# A nanobody interface with ribosomal silencing factor RsfS

Target, RsfS from a Nitrospinota bacterium: MKKDFTPDQKKQIYACYHALMDKKAEEVLVLDLRGISSVADFFVICHGGSQRQVQAISDNVEQAFRSGGVKDYRVEGRETGTWVLMDFHDIVVHVFYHTARAFYALENLWSDARTLEGREIQAWG

Starting nanobody (VHH): QVQLQESGGGLVQAGGSLRLSCAASGSNIIFDSMGWYRQAPGKQRELVAVIIYSLILYADSVKGRFTISRDNAKNTVYLQMDSLRPEDTAVYYCNAIEAVDDIYEYWGQGTQVTVSS

Modelled complex:
């Protein structure tokens, strides 16, 4: 699968990244899973320092995707703010409370995947 | 007190199949995730497959050969292992995570899977 990004991918990834940074999400990882997993094209993994912050990050990300026209998405775990999963079809976002992230180590499943750099993503806006 | 009980391990020839089960007892909790890890002698424990809410993930080494599923009514997770290879030989551990208010991680005692050539 090619490493090039479509304009729609750039727009969605940029909007997602901006929403995360706006709410001070920590250790943001954007993984390119194209050709690696059939579950999604991209995984976004980050954490917050409190469950309330996790909820705030998640709300902002959800609003960004809604404003971008994404419909029929799924959000799980929001009520607790310990682990919020947001399935926007091509992009799946995981927002963890920081202690939960250490337990799961989900990023280790994708050691082969390319990580997109924040400065690369920001150049798309 | 939540306890995870694995079953279904054993000795099988290469190319064969096994079905592992892991039942949770001591609570009616529906876990945020359930999954399988394995550890071969002298190696680190590695993720095999996990169900996280509605998302299913597999390690590359088992993709297409193993299938994870769960039955929430029985509070049980399954691992169907097909086309087994000698390198799949390991102790298989069930894992469950409850992520309400804080993180609670539970592990089973492990079940041995041995694949002979």
């Amino acid at each position: 699968m090619k490493k090039d990004f479509t304009p729609d991918q750039k727009k969605q990834i940029y909007a997602c990244y901006h929403a995360l940074m706006d709410k001070k999400a920590e250790e943001v990882l954007v993984l390119d899973l194209r050709g690696i997993s059939s579950v999604a094209d991209f995984f976004v993994i980050c954490h917050g320092g409190s469950q309330r912050q996790v909820q705030a990050i998640s709300d902002n990300v959800e609003q960004a995707f809604r404003s971008g026209g994404v419909k029929d998405y799924r959000v799980e775990g929001r009520e607790t703010g310990t682990w919020v999963l947001m399935d926007f079809h091509d992009i799946v976002v995981h927002v963890f409370y920081h202690t939960a992230r250490a337990f799961y180590a989900l990023e280790n499943l994708w050691s082969d995947a390319r990580t997109l750099e924040g400065r690369e993503i920001q150049a798309w806006g | 007190q939540v306890q995870l009980q694995e079953s279904g391990g054993g000795l099988v020839q290469a190319g064969g199949s096994l079905r592992l089960s892991c039942a949770a007892s001591g609570s009616n909790i529906i876990f945020d995730s359930m999954g399988w890890y394995r550890q071969a002698p002298g190696k680190q424990r590695e993720l095999v497959a996990v169900i996280i809410y509605s998302l299913i993930l597999y390690a590359d080494s088992v993709k297409g050969r193993f299938t994870i599923s769960r039955d929430n009514a029985k509070n049980t997770v399954y691992l169907q292992m097909d086309s087994l290879r000698p390198e799949d030989t390991a102790v298989y551990y069930c894992n469950a995570i409850e992520a309400v208010d804080d993180i609670y991680e539970y592990w089973g005692q492990g079940t041995q899977v041995t694949v002979s050539s």

The site spans a largely hydrophobic strand surface of the target, including F43, W83 and L85, bordered by charged R74 and E76 and by helical residues such as F103, Y104 and L109. The binder's CDR2 lies across the strands, CDR1 meets target W83, and CDR3 reaches target T82 and the helical side. Residues are numbered sequentially along each chain, not by an antibody scheme.

All structures and outcomes here are computed predictions that have not been verified by measurement. Each candidate carries mutations in the binder and is compared with the parent sequence, the best design up to that point.

## The three loops around target W83

A99V enlarges a CDR3 alanine that rests against target T82. The mutation is predicted to be neutral and is not kept. Valine reaches both T82 and W83 of the target, while binder D60 meets target I36 and binder V100 gains a backbone hydrogen bond to target T82. Binder S33 loses target W83, however, so gains and losses may cancel.

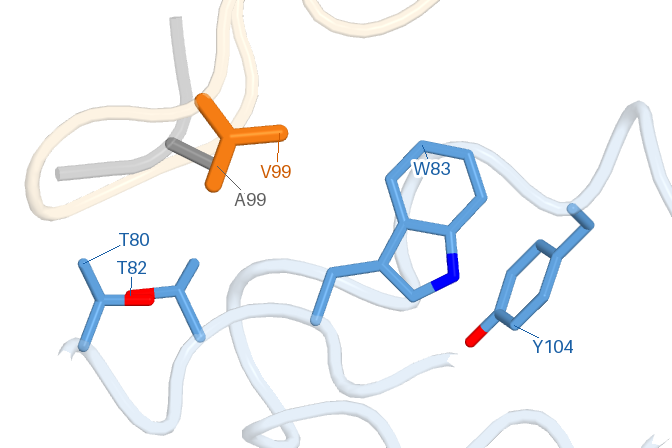
A99V is shown with target T80, T82, W83 and Y104, with the old side chain in gray, the new one in orange and target residues in blue. Only one of the repeated predictions is pictured each time, with dashes for its possible hydrogen bonds; the description keeps to bonds found in a majority of the models.

The next candidate combines L57R, A99G and D101A. Binder L57 lies against target F43, L109 and W110, binder A99 meets target T82, and binder D101 grazes target Q51 and T82. Predicted affinity is lower, and the binder cannot be placed reliably. A charged arginine among hydrophobic side chains is a plausible cause, but its effect cannot be separated from the other two changes.

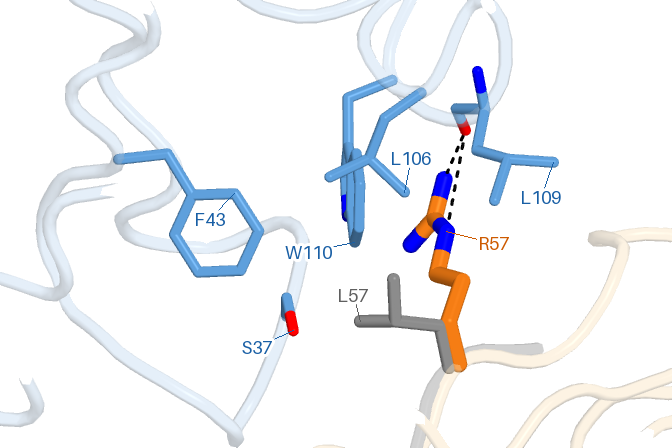
L57R is shown with target F43, L106, L109 and W110.

D32F, S33V and V100Q alter CDR1 and CDR3 together. Binder D32 has no persistent partner, S33 sits against target W83, and binder V100 only brushes target T80. This candidate is a poorer predicted binder, with an uncertain position on the target. All three side chains grow, so crowding is possible, though no single mutation can be blamed.

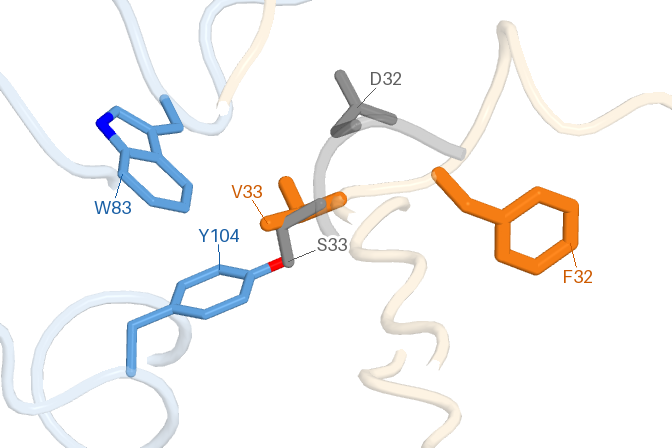
S33V and D32F are shown with target W83 and Y104.

I52S puts a small polar residue in place of the CDR2 isoleucine that contacts target W83. It is predicted to be deleterious, and no well-defined complex emerges. Serine probably offers too little nonpolar surface to cover the indole ring.

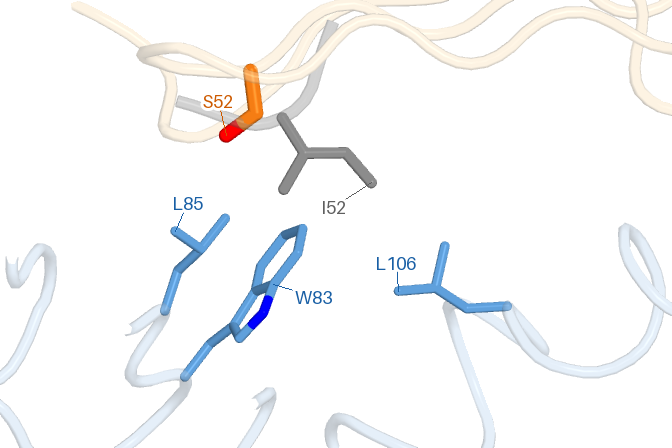
I52S is overlaid on the earlier design's pose, with target W83, L85 and L106.

I97W introduces a large aromatic residue where CDR3 isoleucine meets target Y104. Predicted affinity is about the same, and the parent sequence stays. Tryptophan contacts the same tyrosine and finds no new partner, suggesting that there is room for bulk here but little to gain from it.

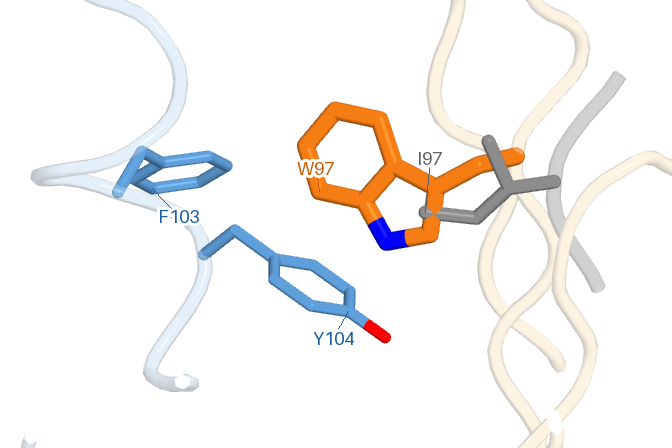
I97W is shown with target F103 and Y104.

I52L exchanges the isoleucine on target W83 for its isomer. The modelled interaction gets stronger, and this candidate becomes the parent sequence. Leucine touches both W83 and L85 of the target. Binder D32, L55 and D60 gain target W83, V92 and S37, respectively, while binder L47 and A99 lose target L109 and T82. Moving the branch one carbon away from the backbone may let the loop settle more comfortably on the strands without giving up hydrophobic surface.

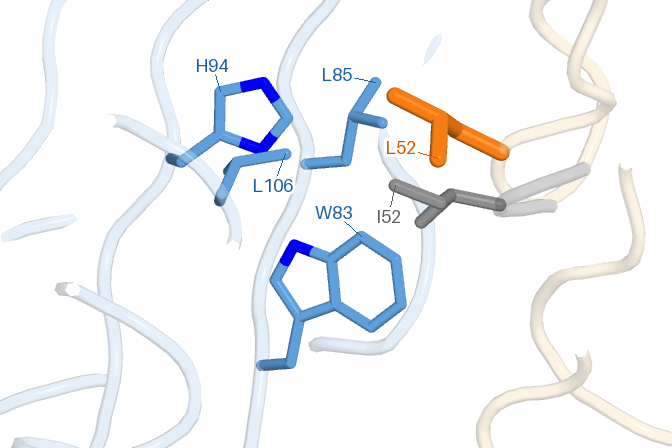
I52L is shown with target W83, L85, H94 and L106.

## CDR3 near target T82 and CDR2 near target E76

D102G removes a CDR3 side chain that makes only glancing contact with target T82. The candidate is predicted to bind worse. Glycine stays marginally in touch with that threonine, but binder L52 and I97 lose target L85 and W83, respectively, and binder I103 trades target F96 for F103. Added backbone flexibility may unsettle neighbouring residues that contribute more to the interface.

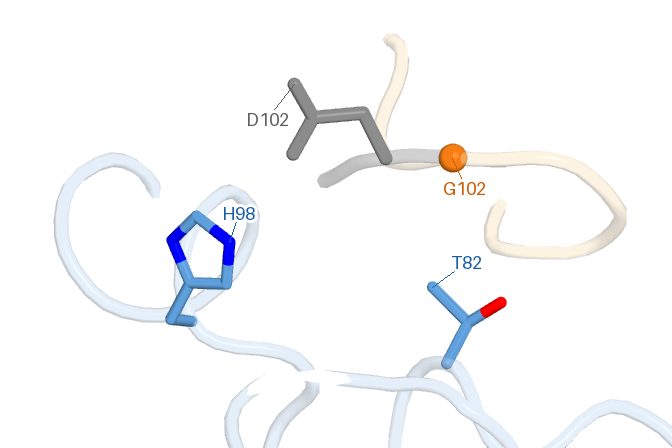
D102G is shown with target T82 and H98.

I103P replaces a CDR3 isoleucine that now lies among target T82, W83, F96 and A102. Predicted affinity is much lower. Proline keeps target T82 but meets A100 and F103 in place of the others. Binder S33, L52 and L55 also lose target W83, L85 and V92, although binder L47 and I97 gain target L109 and Y104. Proline's short reach and constrained backbone probably shift the way the whole binder sits.

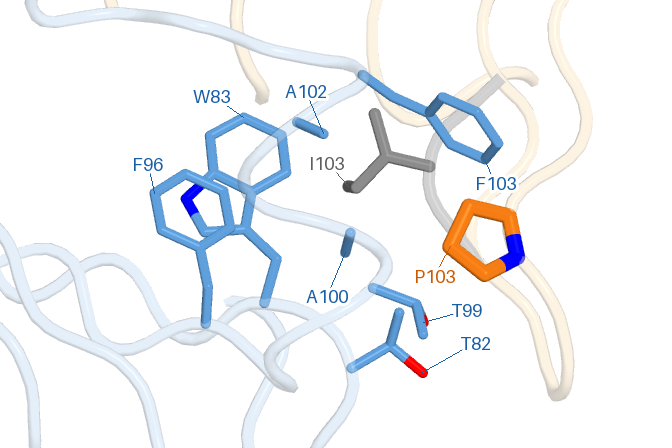
I103P is shown with target T82, W83, F96, A100, A102 and F103.

Y53R changes a CDR2 tyrosine that lies against target E76, W83 and L85 and hydrogen-bonds to the W83 backbone. The mutation is predicted to be strongly deleterious, leaving the binding arrangement unresolved. Although arginine could in principle pair with target E76, it probably cannot reproduce tyrosine's combination of a broad ring and a well-placed hydrogen bond.

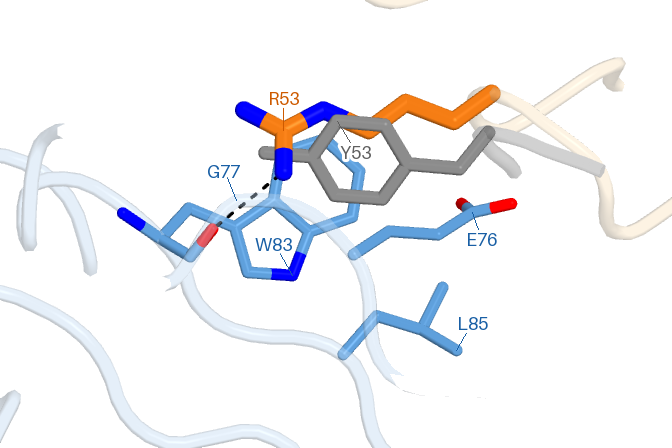
Y53R is shown with target E76, G77, W83 and L85.

D101F places an aromatic ring at a CDR3 position that skims target Q51, T82 and Y97. The modelled interaction gets weaker. Phenylalanine makes only faint contact with target T82 and Y97, so it likely leaves hydrophobic surface exposed at an edge better suited to a polar residue.

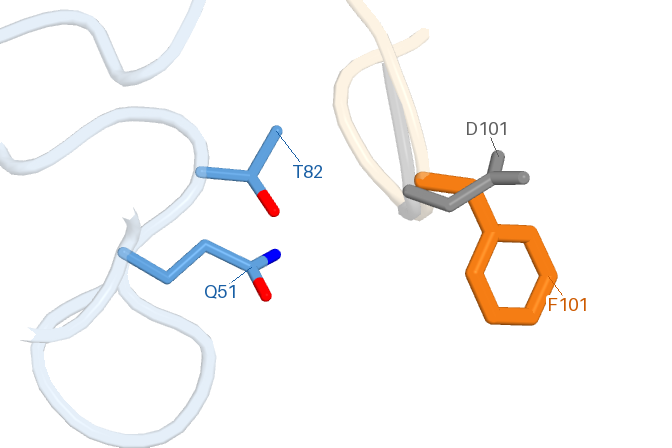
D101F is shown with target Q51 and T82.

Y53M, L57F and D102H come together in one candidate. Binder Y53 engages target E76, W83 and L85, binder L57 now contacts target V39, F43 and W110, and binder D102 grazes target T82. The result is a much poorer predicted binder with no dependable placement. Loss of the tyrosine ring and its hydrogen bond may contribute, as may extra bulk at position 57, but the effects are not separable.

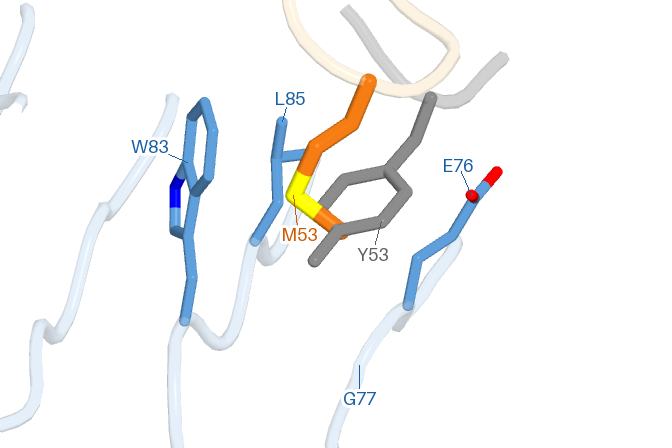
Y53M is shown with target E76, G77, W83 and L85.

## The hydrophobic patches at target F96 and F43

I29S, V100T and I103L span CDR1 and CDR3. Binder I29 has no lasting target contact, V100 forms a backbone hydrogen bond to target T82, and binder I103 meets target T82, W83, F96 and A102. The combination is predicted to be beneficial, and all three mutations are carried forward.

Binder S29 remains away from the target and T100 preserves the hydrogen bond, while L103 lies against target F96, A100, F103 and Y104. Binder D101 gains a backbone hydrogen bond to target Q51, whereas binder L52 loses target L85 and binder D60 loses target S37 and S38. A better fit of leucine among the aromatic rings is one explanation, although either polar substitution could also contribute.

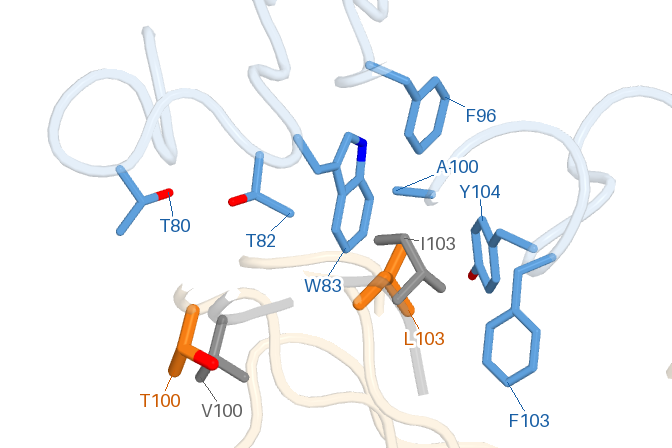
I103L and V100T are shown with target T82, W83, F96, A100, F103 and Y104.

L57I moves the branch point of the CDR2 residue that contacts target V39, F43 and W110. Predicted affinity is higher, and the mutation joins the parent sequence. Isoleucine has the same partners, so the contacts alone do not explain the gain; a subtly closer match of shape is possible.

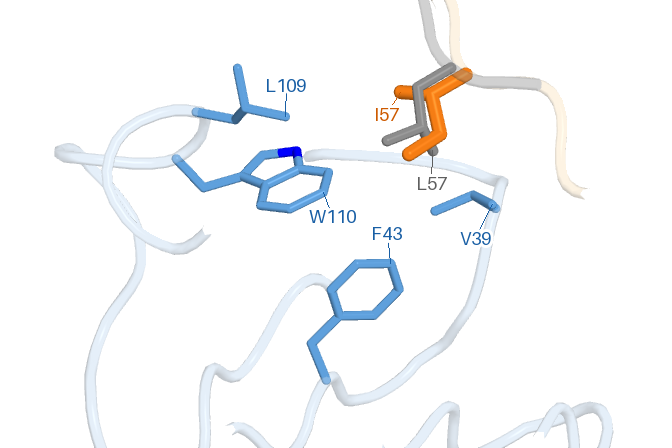
L57I is shown with target V39, F43, L109 and W110.

## CDR2 on the central strands

D32R, L52Y and S54I change both polar and nonpolar contacts. Binder D32 and L52 rest on target W83, and binder S54 hydrogen-bonds to target R74 and E76. This candidate is predicted to bind far worse, and its orientation on the target is uncertain. Isoleucine lacks serine's hydrogen-bonding hydroxyl, and the two larger residues may crowd target W83, so several causes are plausible.

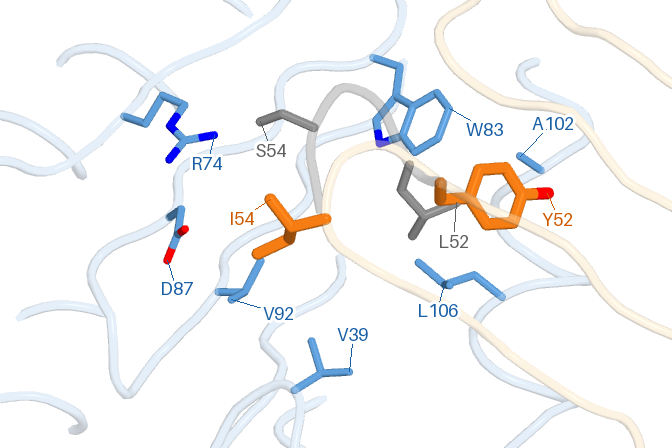
L52Y and S54I are shown with target V39, R74, W83, D87, V92 and L106.

L52Y alone replaces the leucine on target W83 while leaving its neighbours intact. The modelled interaction gets much weaker. Tyrosine contacts target W83 and L85 and even hydrogen-bonds to the W83 backbone, but binder I57 loses target V39 and binder A99 loses target W83. The ring seems to make its local contacts at the expense of the wider fit. This mutation is thus sufficient for a large predicted loss, although that does not show D32R or S54I to be harmless.

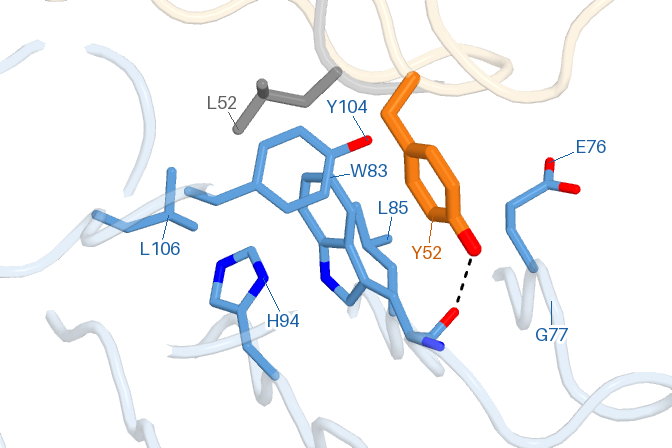
L52Y is shown with target E76, W83, L85, H94, Y104 and L106.

L52I restores the starting residue in place of the same leucine on target W83. It is predicted to be strongly deleterious, and leucine is retained. Isoleucine still touches target W83, but binder A99 no longer does. So small a contact change hardly explains the size of the effect, yet its direction agrees with I52L and suggests that branching next to the backbone is less suitable here.

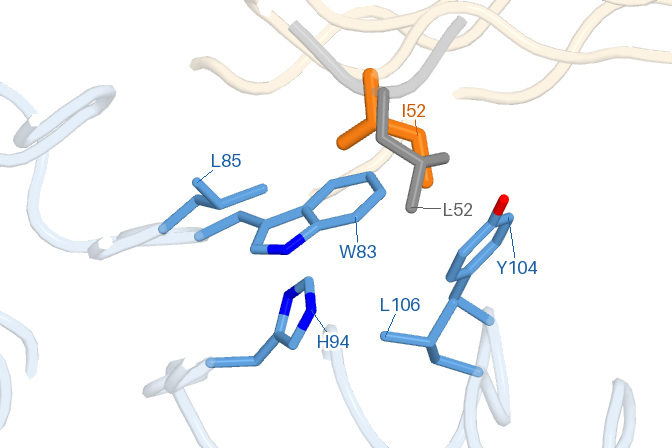
L52I is shown with target W83, L85, H94, Y104 and L106.

## The whole interface

The best design overall is: QVQLQESGGGLVQAGGSLRLSCAASGSNSIFDSMGWYRQAPGKQRELVAVILYSLIIYADSVKGRFTISRDNAKNTVYLQMDSLRPEDTAVYYCNAIEATDDLYEYWGQGTQVTVSS

It carries I29S, I52L, L57I, V100T and I103L and is predicted to bind far better than the starting nanobody. Confidence in its modelled interface is moderate.

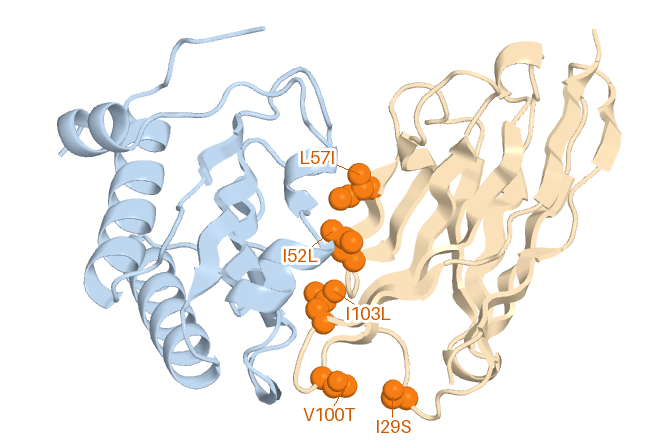
The final complex is shown with the target in pale blue, the binder in pale orange and the side chains that differ from the start as orange spheres.

The predictions favor a binder that surrounds target W83, here with binder D32, S33, L52, Y53, I97, A99 and L103. In CDR2, they favor leucine at 52 and a tyrosine at 53 that supplies both a ring and a hydrogen bond. Binder S54 provides a small polar partner for target R74 and E76, while binder L55 and I57 cover the hydrophobic patch around target V39 and F43. Shape matters even between isomers, with leucine preferred at binder position 52 and isoleucine at 57.

In CDR3, the favored design has an aliphatic side chain at 103 that reaches target F96 and Y104, although leucine's benefit is seen only in combination. Binder T100, D101 and D102 form a polar edge, hydrogen-bonding to target T82, Q51 and T99, respectively. Binder positions 97 and 99 accept the larger residues tried without a predicted gain. The predictions argue against serine, tyrosine or isoleucine at 52, arginine at 53, phenylalanine at 101, glycine at 102 and proline at 103, and less directly against charge or aromatic bulk at 57 and loss of the hydroxyl at 54.